Designing a nanobody against eIF2B subunit alpha

Our target was the alpha subunit of translation initiation factor eIF2B from Caenorhabditis elegans: MVQESIISSFRGKLENDPSKSTSLATVETLLEVLDRSRATTVAEFQNELNQVVAALEKTDYSSTSIRSAADLFTRFTSLAPAALLDQEDFSQVLDLYRQRARSFIKNVRGSRAKISKCARLFFTHHMNILTHSYSKVVLETILDAHKSGYHLHVWVTESQPDASGKLVFEELKKNGVPTTLVLDSCVGYVMERIQAVLVGAEGVMETGGIINKIGTVNVCIIAKSRHVPVYVCAETIKFVREFPLNQADIPQEFKYRTSVIERNNLELEHPDVDYTAPEFLTLIITDVGAMKPEAVGEELIKMYI

Our starting binder was a nanobody of 126 residues: QVQLQESGGGLVQAGGSLRLSCTTSGRTFSSYAFSWFRQAPGEEREFVGAISWSGGSTDYADSVKGRFTISRDNAKNTFYLQMNSLKTEDTAVYYCAADTRYYSGEWLDSTEYDYWGQGTQVTVSS

The site brought together two stretches of the target. One was helical, with K114 and K117 alongside the hydrophobic C118, L121 and F122. The other ran from strand residues L283 and T286, through a loop spanning D287 to K292, into a helix bearing A295 and the charged E294, E298, E299 and K302.

Numbering is sequential along each chain and follows no antibody scheme. All the structures and binding outcomes here were computed, and none was measured. The starting nanobody had no reliable predicted position on the target.

The first design, G56D in CDR2, was predicted to bind as poorly as the start. It replaced a flexible glycine with an acidic side chain, but the nanobody still found no definite place on the target. The swap was set aside.

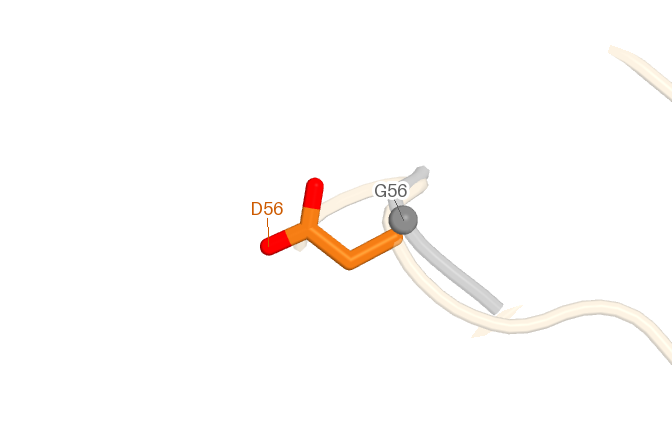
G56D, with the old binder laid onto the new pose, the old side chain gray and the new one orange; target residues, blue in other close-ups, are too distant to appear. Each close-up shows one of several predicted models, with close polar atoms joined by dashes; the text follows the consensus of the predictions, so the two can differ.

Next came Y102E in CDR3, which left the computed affinity equally poor. Trading an aromatic ring for a carboxylate gave no trustworthy contacts to interpret, and the start remained the best design so far.

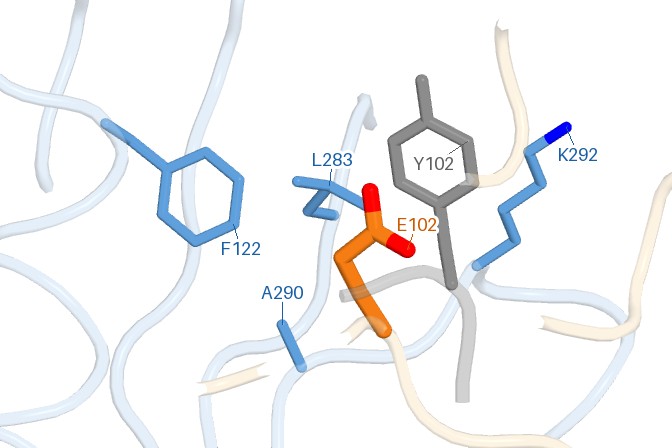
Y102E, shown with target residues F122, L283, A290 and K292.

The design combining G56D with S104P in CDR3 looked like a better binder in the prediction. The nanobody now settled into place, with P104 against the target's L121, while D56 made no lasting contact. Since G56D alone had not helped, the proline seemed to have made the difference. Its ring offers a nonpolar surface suited to leucine, and it may also have stiffened the loop. Both swaps were carried forward.

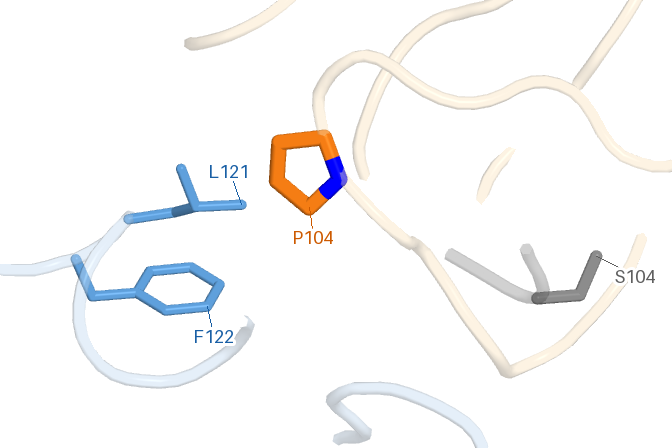
S104P with target residues L121 and F122, the old binder laid onto the new pose.

For D56G, P104T and W107F together, the predicted consequence for binding was probably a loss. Neither D56 nor W107 in CDR3 had held a steady contact, whereas P104 had rested on the target's L121, and the new design could not be placed reliably. Losing the proline was a plausible cause, though three swaps at once left that open. None was kept.

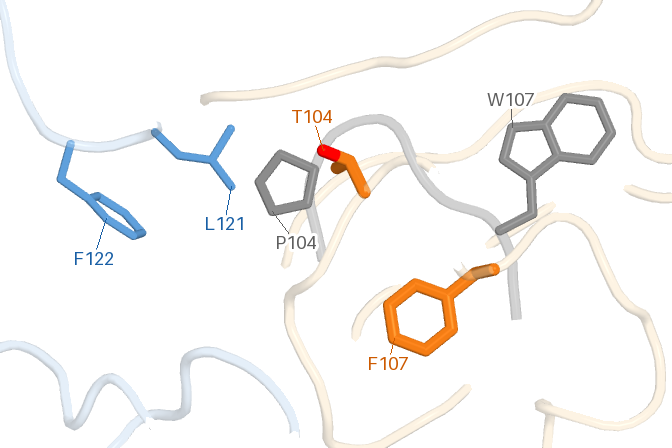
P104T and W107F, shown with target residues L121 and F122.

In the model, W53V, T100Y and Y102Q left the nanobody worse at binding than the best design so far. W53 in CDR2 had lain against the target's F122, L283, A290, M291 and K292. In CDR3, T100 had touched target A295 and hydrogen-bonded to E299, while Y102 had formed a backbone-to-backbone hydrogen bond with target A290. After the swaps, no clear arrangement remained. Valine cannot cover what tryptophan covers, but any of the three could have contributed, and all were dropped.

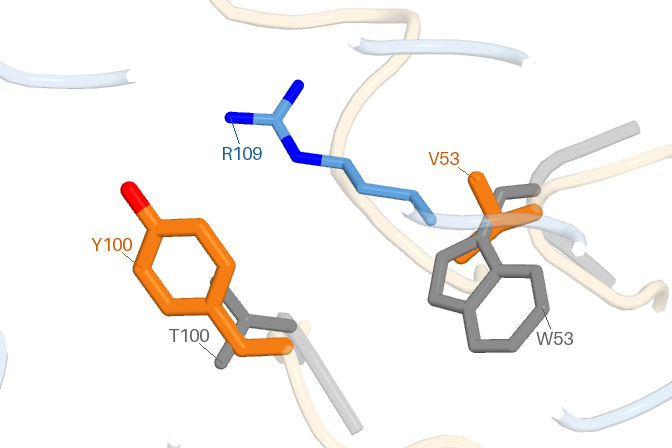
W53V and T100Y with target residue R109, the old binder laid onto the new pose.

With D56G, Y103F and W107F, the nanobody was predicted to engage the target far more strongly. In CDR3, Y103 had hydrogen-bonded to the backbone of target K114 and rested against C118, V288 and G289; F103 only grazed target L121 and V288. Meanwhile F107 lay against the target's K114 and K117, where W107 had made no steady contact. Lysine's long hydrocarbon stem can make a good seat for a ring. Position 56 still had no partner, and the binder's D99 lost a close, presumably repulsive approach to target E299. The loop may have found a better fit overall, though no single swap could take the credit. This became the best design so far.

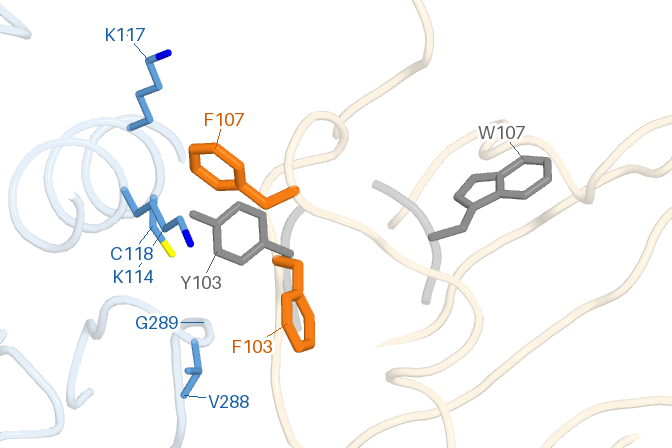
Y103F and W107F, shown with target residues K114, K117, C118, V288 and G289.

The design with T58I, F103Y and P104S was flagged as far looser in predicted binding. T58 in CDR2 had had no steady partner and F103 only glancing ones, but P104 had been nestled against the target's C118 and L121. A flexible, polar serine would be expected to suit that patch less well. The nanobody lost its defined position, and the swaps were discarded.

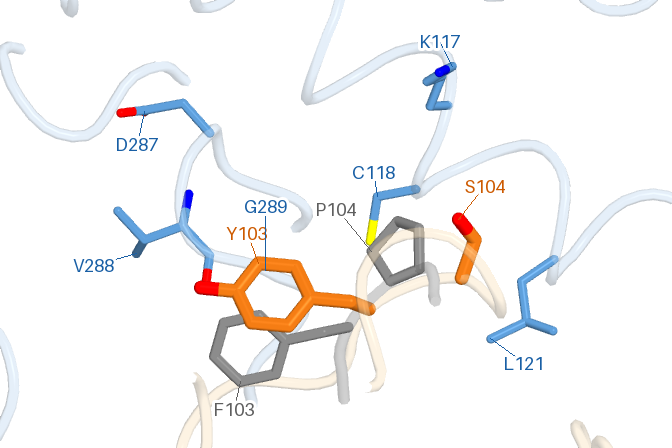
F103Y and P104S, shown with target residues K117, C118, L121, D287, V288 and G289.

Combining F103Y and P104S with F107Y lowered the computed affinity greatly. This removed the proline and added hydroxyls to two rings, including the one that had leaned on target K114 and K117. With no dependable structure, the cost of each could not be separated. The best design so far stood.

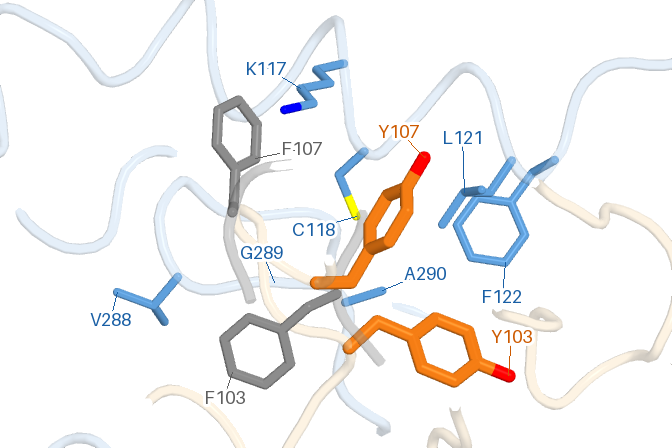
F103Y and F107Y, shown with target residues K117, C118, L121, F122 and V288 to A290.

The T100I, F103Y and P104S design looked like a far worse binder in the model. T100 had only brushed the target's A290, M291 and A295, and with the nanobody again unplaced, the isoleucine's fit could not be judged. This design was dropped too. Three large losses now shared F103Y and P104S, which cast suspicion on that pair without distinguishing between them.

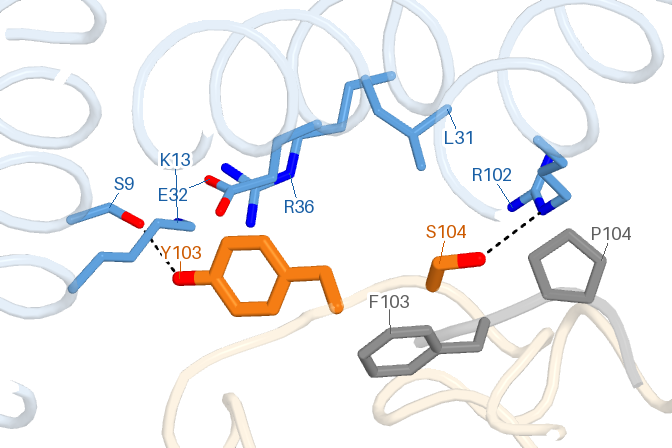
F103Y and P104S with target residues S9, K13, L31, E32, R36 and R102, the old binder laid onto the new pose.

For S31D, G56D and Y102F, the predicted consequence was a gain in binding. In CDR1, position 31 gave up a faint touch on target K292, and neither new aspartate found a steady partner. F102 kept the tyrosine's packing against target L121 and F122 and its backbone hydrogen bond with A290, so the hydroxyl appeared dispensable on this hydrophobic surface. Nearby, the binder's R101 came to rest on target V288, and F103 on target G289. That snugger fit may have explained the gain, whichever swap produced it. All three were kept.

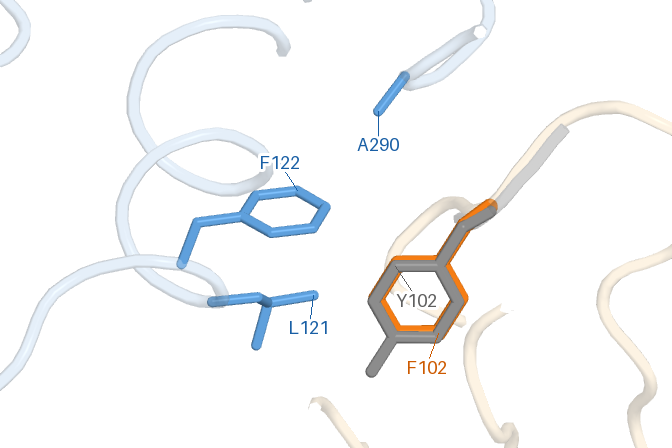
Y102F, shown with target residues L121, F122 and A290.

In the model, T100R and F107W left the nanobody slightly better at binding. Where T100 had skimmed the target's A290, E298 and E299, R100 lay against A295 and formed a salt bridge with E298, a natural match for this acidic stretch of helix. F107 had by then been resting on target K114 alone, and the larger tryptophan reached C118, D287, V288 and G289 as well. Notice that tryptophan here had earlier made no steady contact, so its role seemed to depend on the surrounding loop. Both swaps went forward.

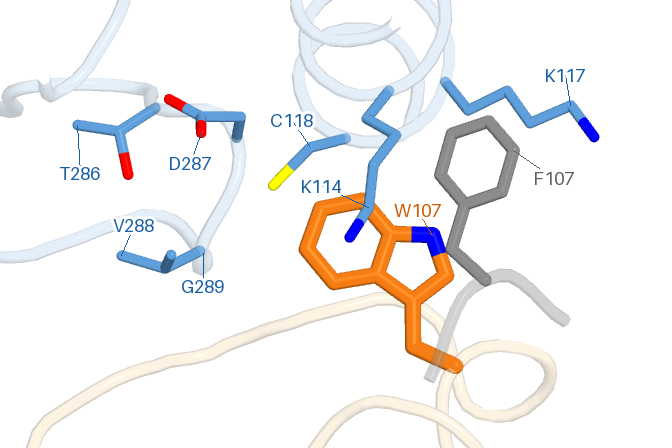
F107W, shown with target residues K114, K117, C118 and T286 to G289.

The S54Y and F103Y design was predicted to engage the target about as strongly as the best design so far. In CDR2, S54 had lacked a partner, whereas Y54 lay along target K292 and hydrogen-bonded to it. Y103 kept the phenylalanine's contact with target G289 and added V288. The extra contacts brought no net benefit, and the swaps were not kept. Still, tyrosine was tolerated at 103 here, which pointed toward P104S in the earlier large losses.

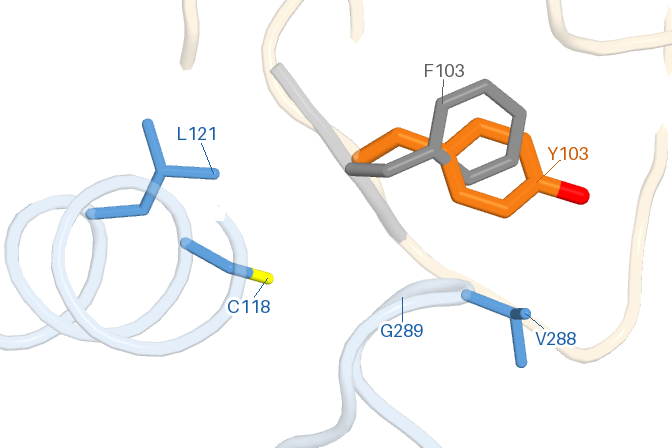
F103Y, shown with target residues C118, L121, V288 and G289.

F102S, P104Y and D114M, all in CDR3, were flagged as making predicted binding far looser. F102 and P104 had together covered the target's C118, L121 and F122, and the binder's D114 had formed a salt bridge with target K302. Serine removed a ring, tyrosine put bulk where a compact proline had been, and methionine removed a charge. Any of these might explain why no convincing complex emerged, and none was retained.

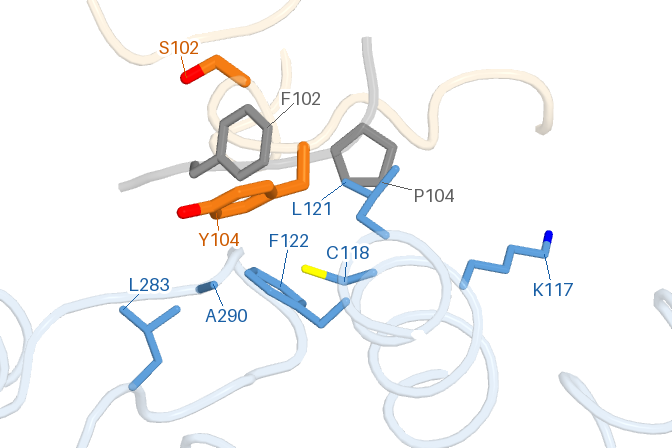
P104Y and F102S, shown with target residues K117, C118, L121, F122, L283 and A290.

Pairing F34M with S54Y raised the computed affinity slightly. Y54 again hydrogen-bonded to target K292, which the shorter serine had not done. Position 34 in CDR1 had no steady target contact before or after, so any effect of the methionine was presumably indirect. The new bond may have helped, but neither swap was tested alone. This became the best design so far.

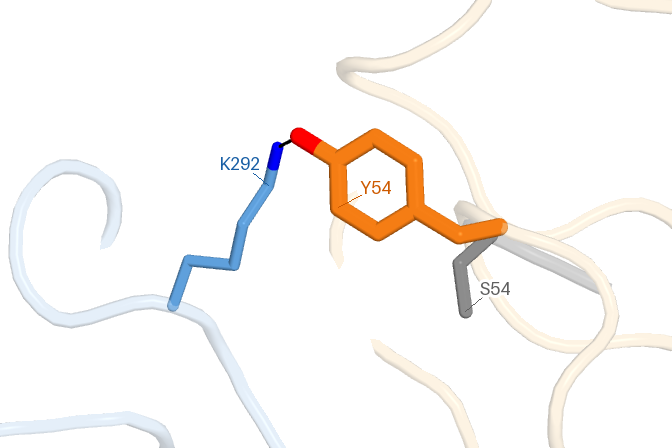
S54Y, shown with target residue K292.

The design with W53I and S57L, both in CDR2, looked like a far worse binder in the prediction. W53 had spanned the target's F122, L283, A290, M291 and K292, and isoleucine reached only K292. L57 still touched target F122 but lost the serine's hydrogen bond to the backbone of target L121. The binder's S30 and Y54 also lost their hydrogen bonds to target K292, and D59 came off target L121. New contacts, from D31 to target K292 and from Y54 to target T282, did not compensate. This edge of the interface seemed to need the broad ring, the small hydrogen-bonding serine, or both. The swaps were rejected.

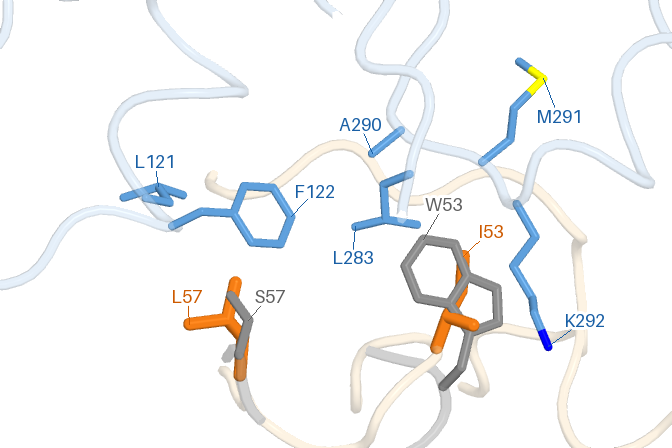
W53I and S57L, shown with target residues L121, F122, L283, A290, M291 and K292.

For R27F and F103Y, the predicted consequence was essentially no difference. Position 27 in CDR1 held no steady contact as either residue. F103 had lightly brushed target C118, L121, V288 and G289, while Y103 settled on G289. The binder's P104 gained a contact with target K117, and R101 no longer sat close to the like-charged target K302. These favorable-looking changes did not explain the flat result, and neither swap was kept.

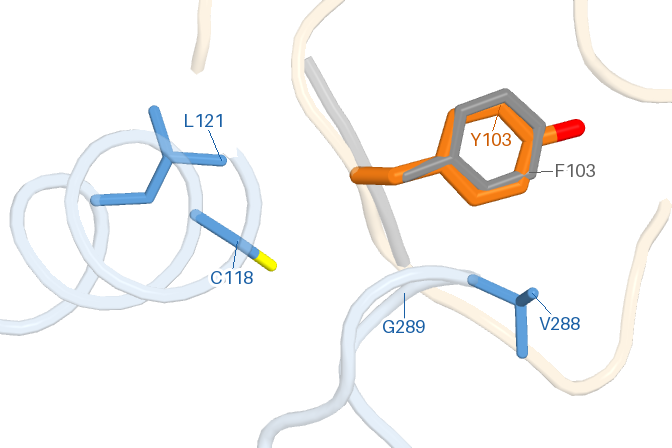
F103Y, shown with target residues C118, L121, V288 and G289.

The best design overall was therefore the one that added F34M and S54Y: QVQLQESGGGLVQAGGSLRLSCTTSGRTFSDYAMSWFRQAPGEEREFVGAISWYGDSTDYADSVKGRFTISRDNAKNTFYLQMNSLKTEDTAVYYCAADRRFFPGEWLDSTEYDYWGQGTQVTVSS

It differed from the start by S31D, F34M, S54Y, G56D, T100R, Y102F, Y103F and S104P. It was predicted to bind far better, with a confidently modelled interface.

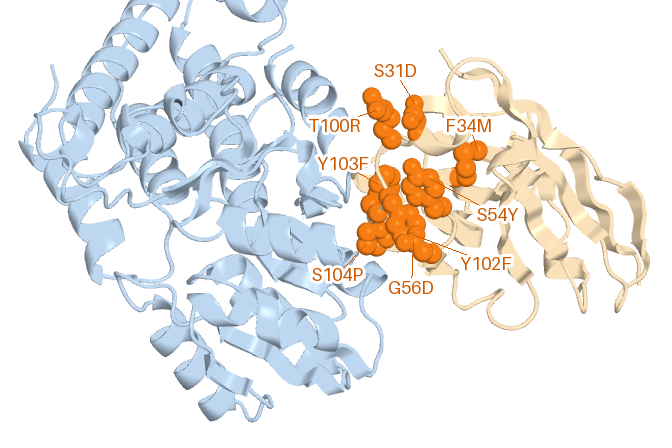
The whole final complex, with the target pale blue, the binder pale orange and the side chains that differ from the start as orange spheres.

So what did this target want? The predictions favored hydrophobic cover for its C118, L121, F122 and neighboring loop. The binder supplied that with a broad tryptophan at 53, an aromatic ring at 102 whose backbone paired with target A290, a compact proline at 104, and a large aromatic at 107. Around this core they favored polar partners: S57 for the backbone of target L121, Y54 and the S30 backbone for target K292, and salt bridges from R100, R101 and D114 to target E298, E299 and K302, respectively.

Binder position 103 accepted either phenylalanine or tyrosine in later designs, while 27, 34 and 56 made no steady contact. Bearing in mind that the losing swaps came in groups, the predictions argued against replacing P104, shrinking W53, putting a polar, nonaromatic residue at 102, or trading S57 or D114 for a hydrophobic side chain.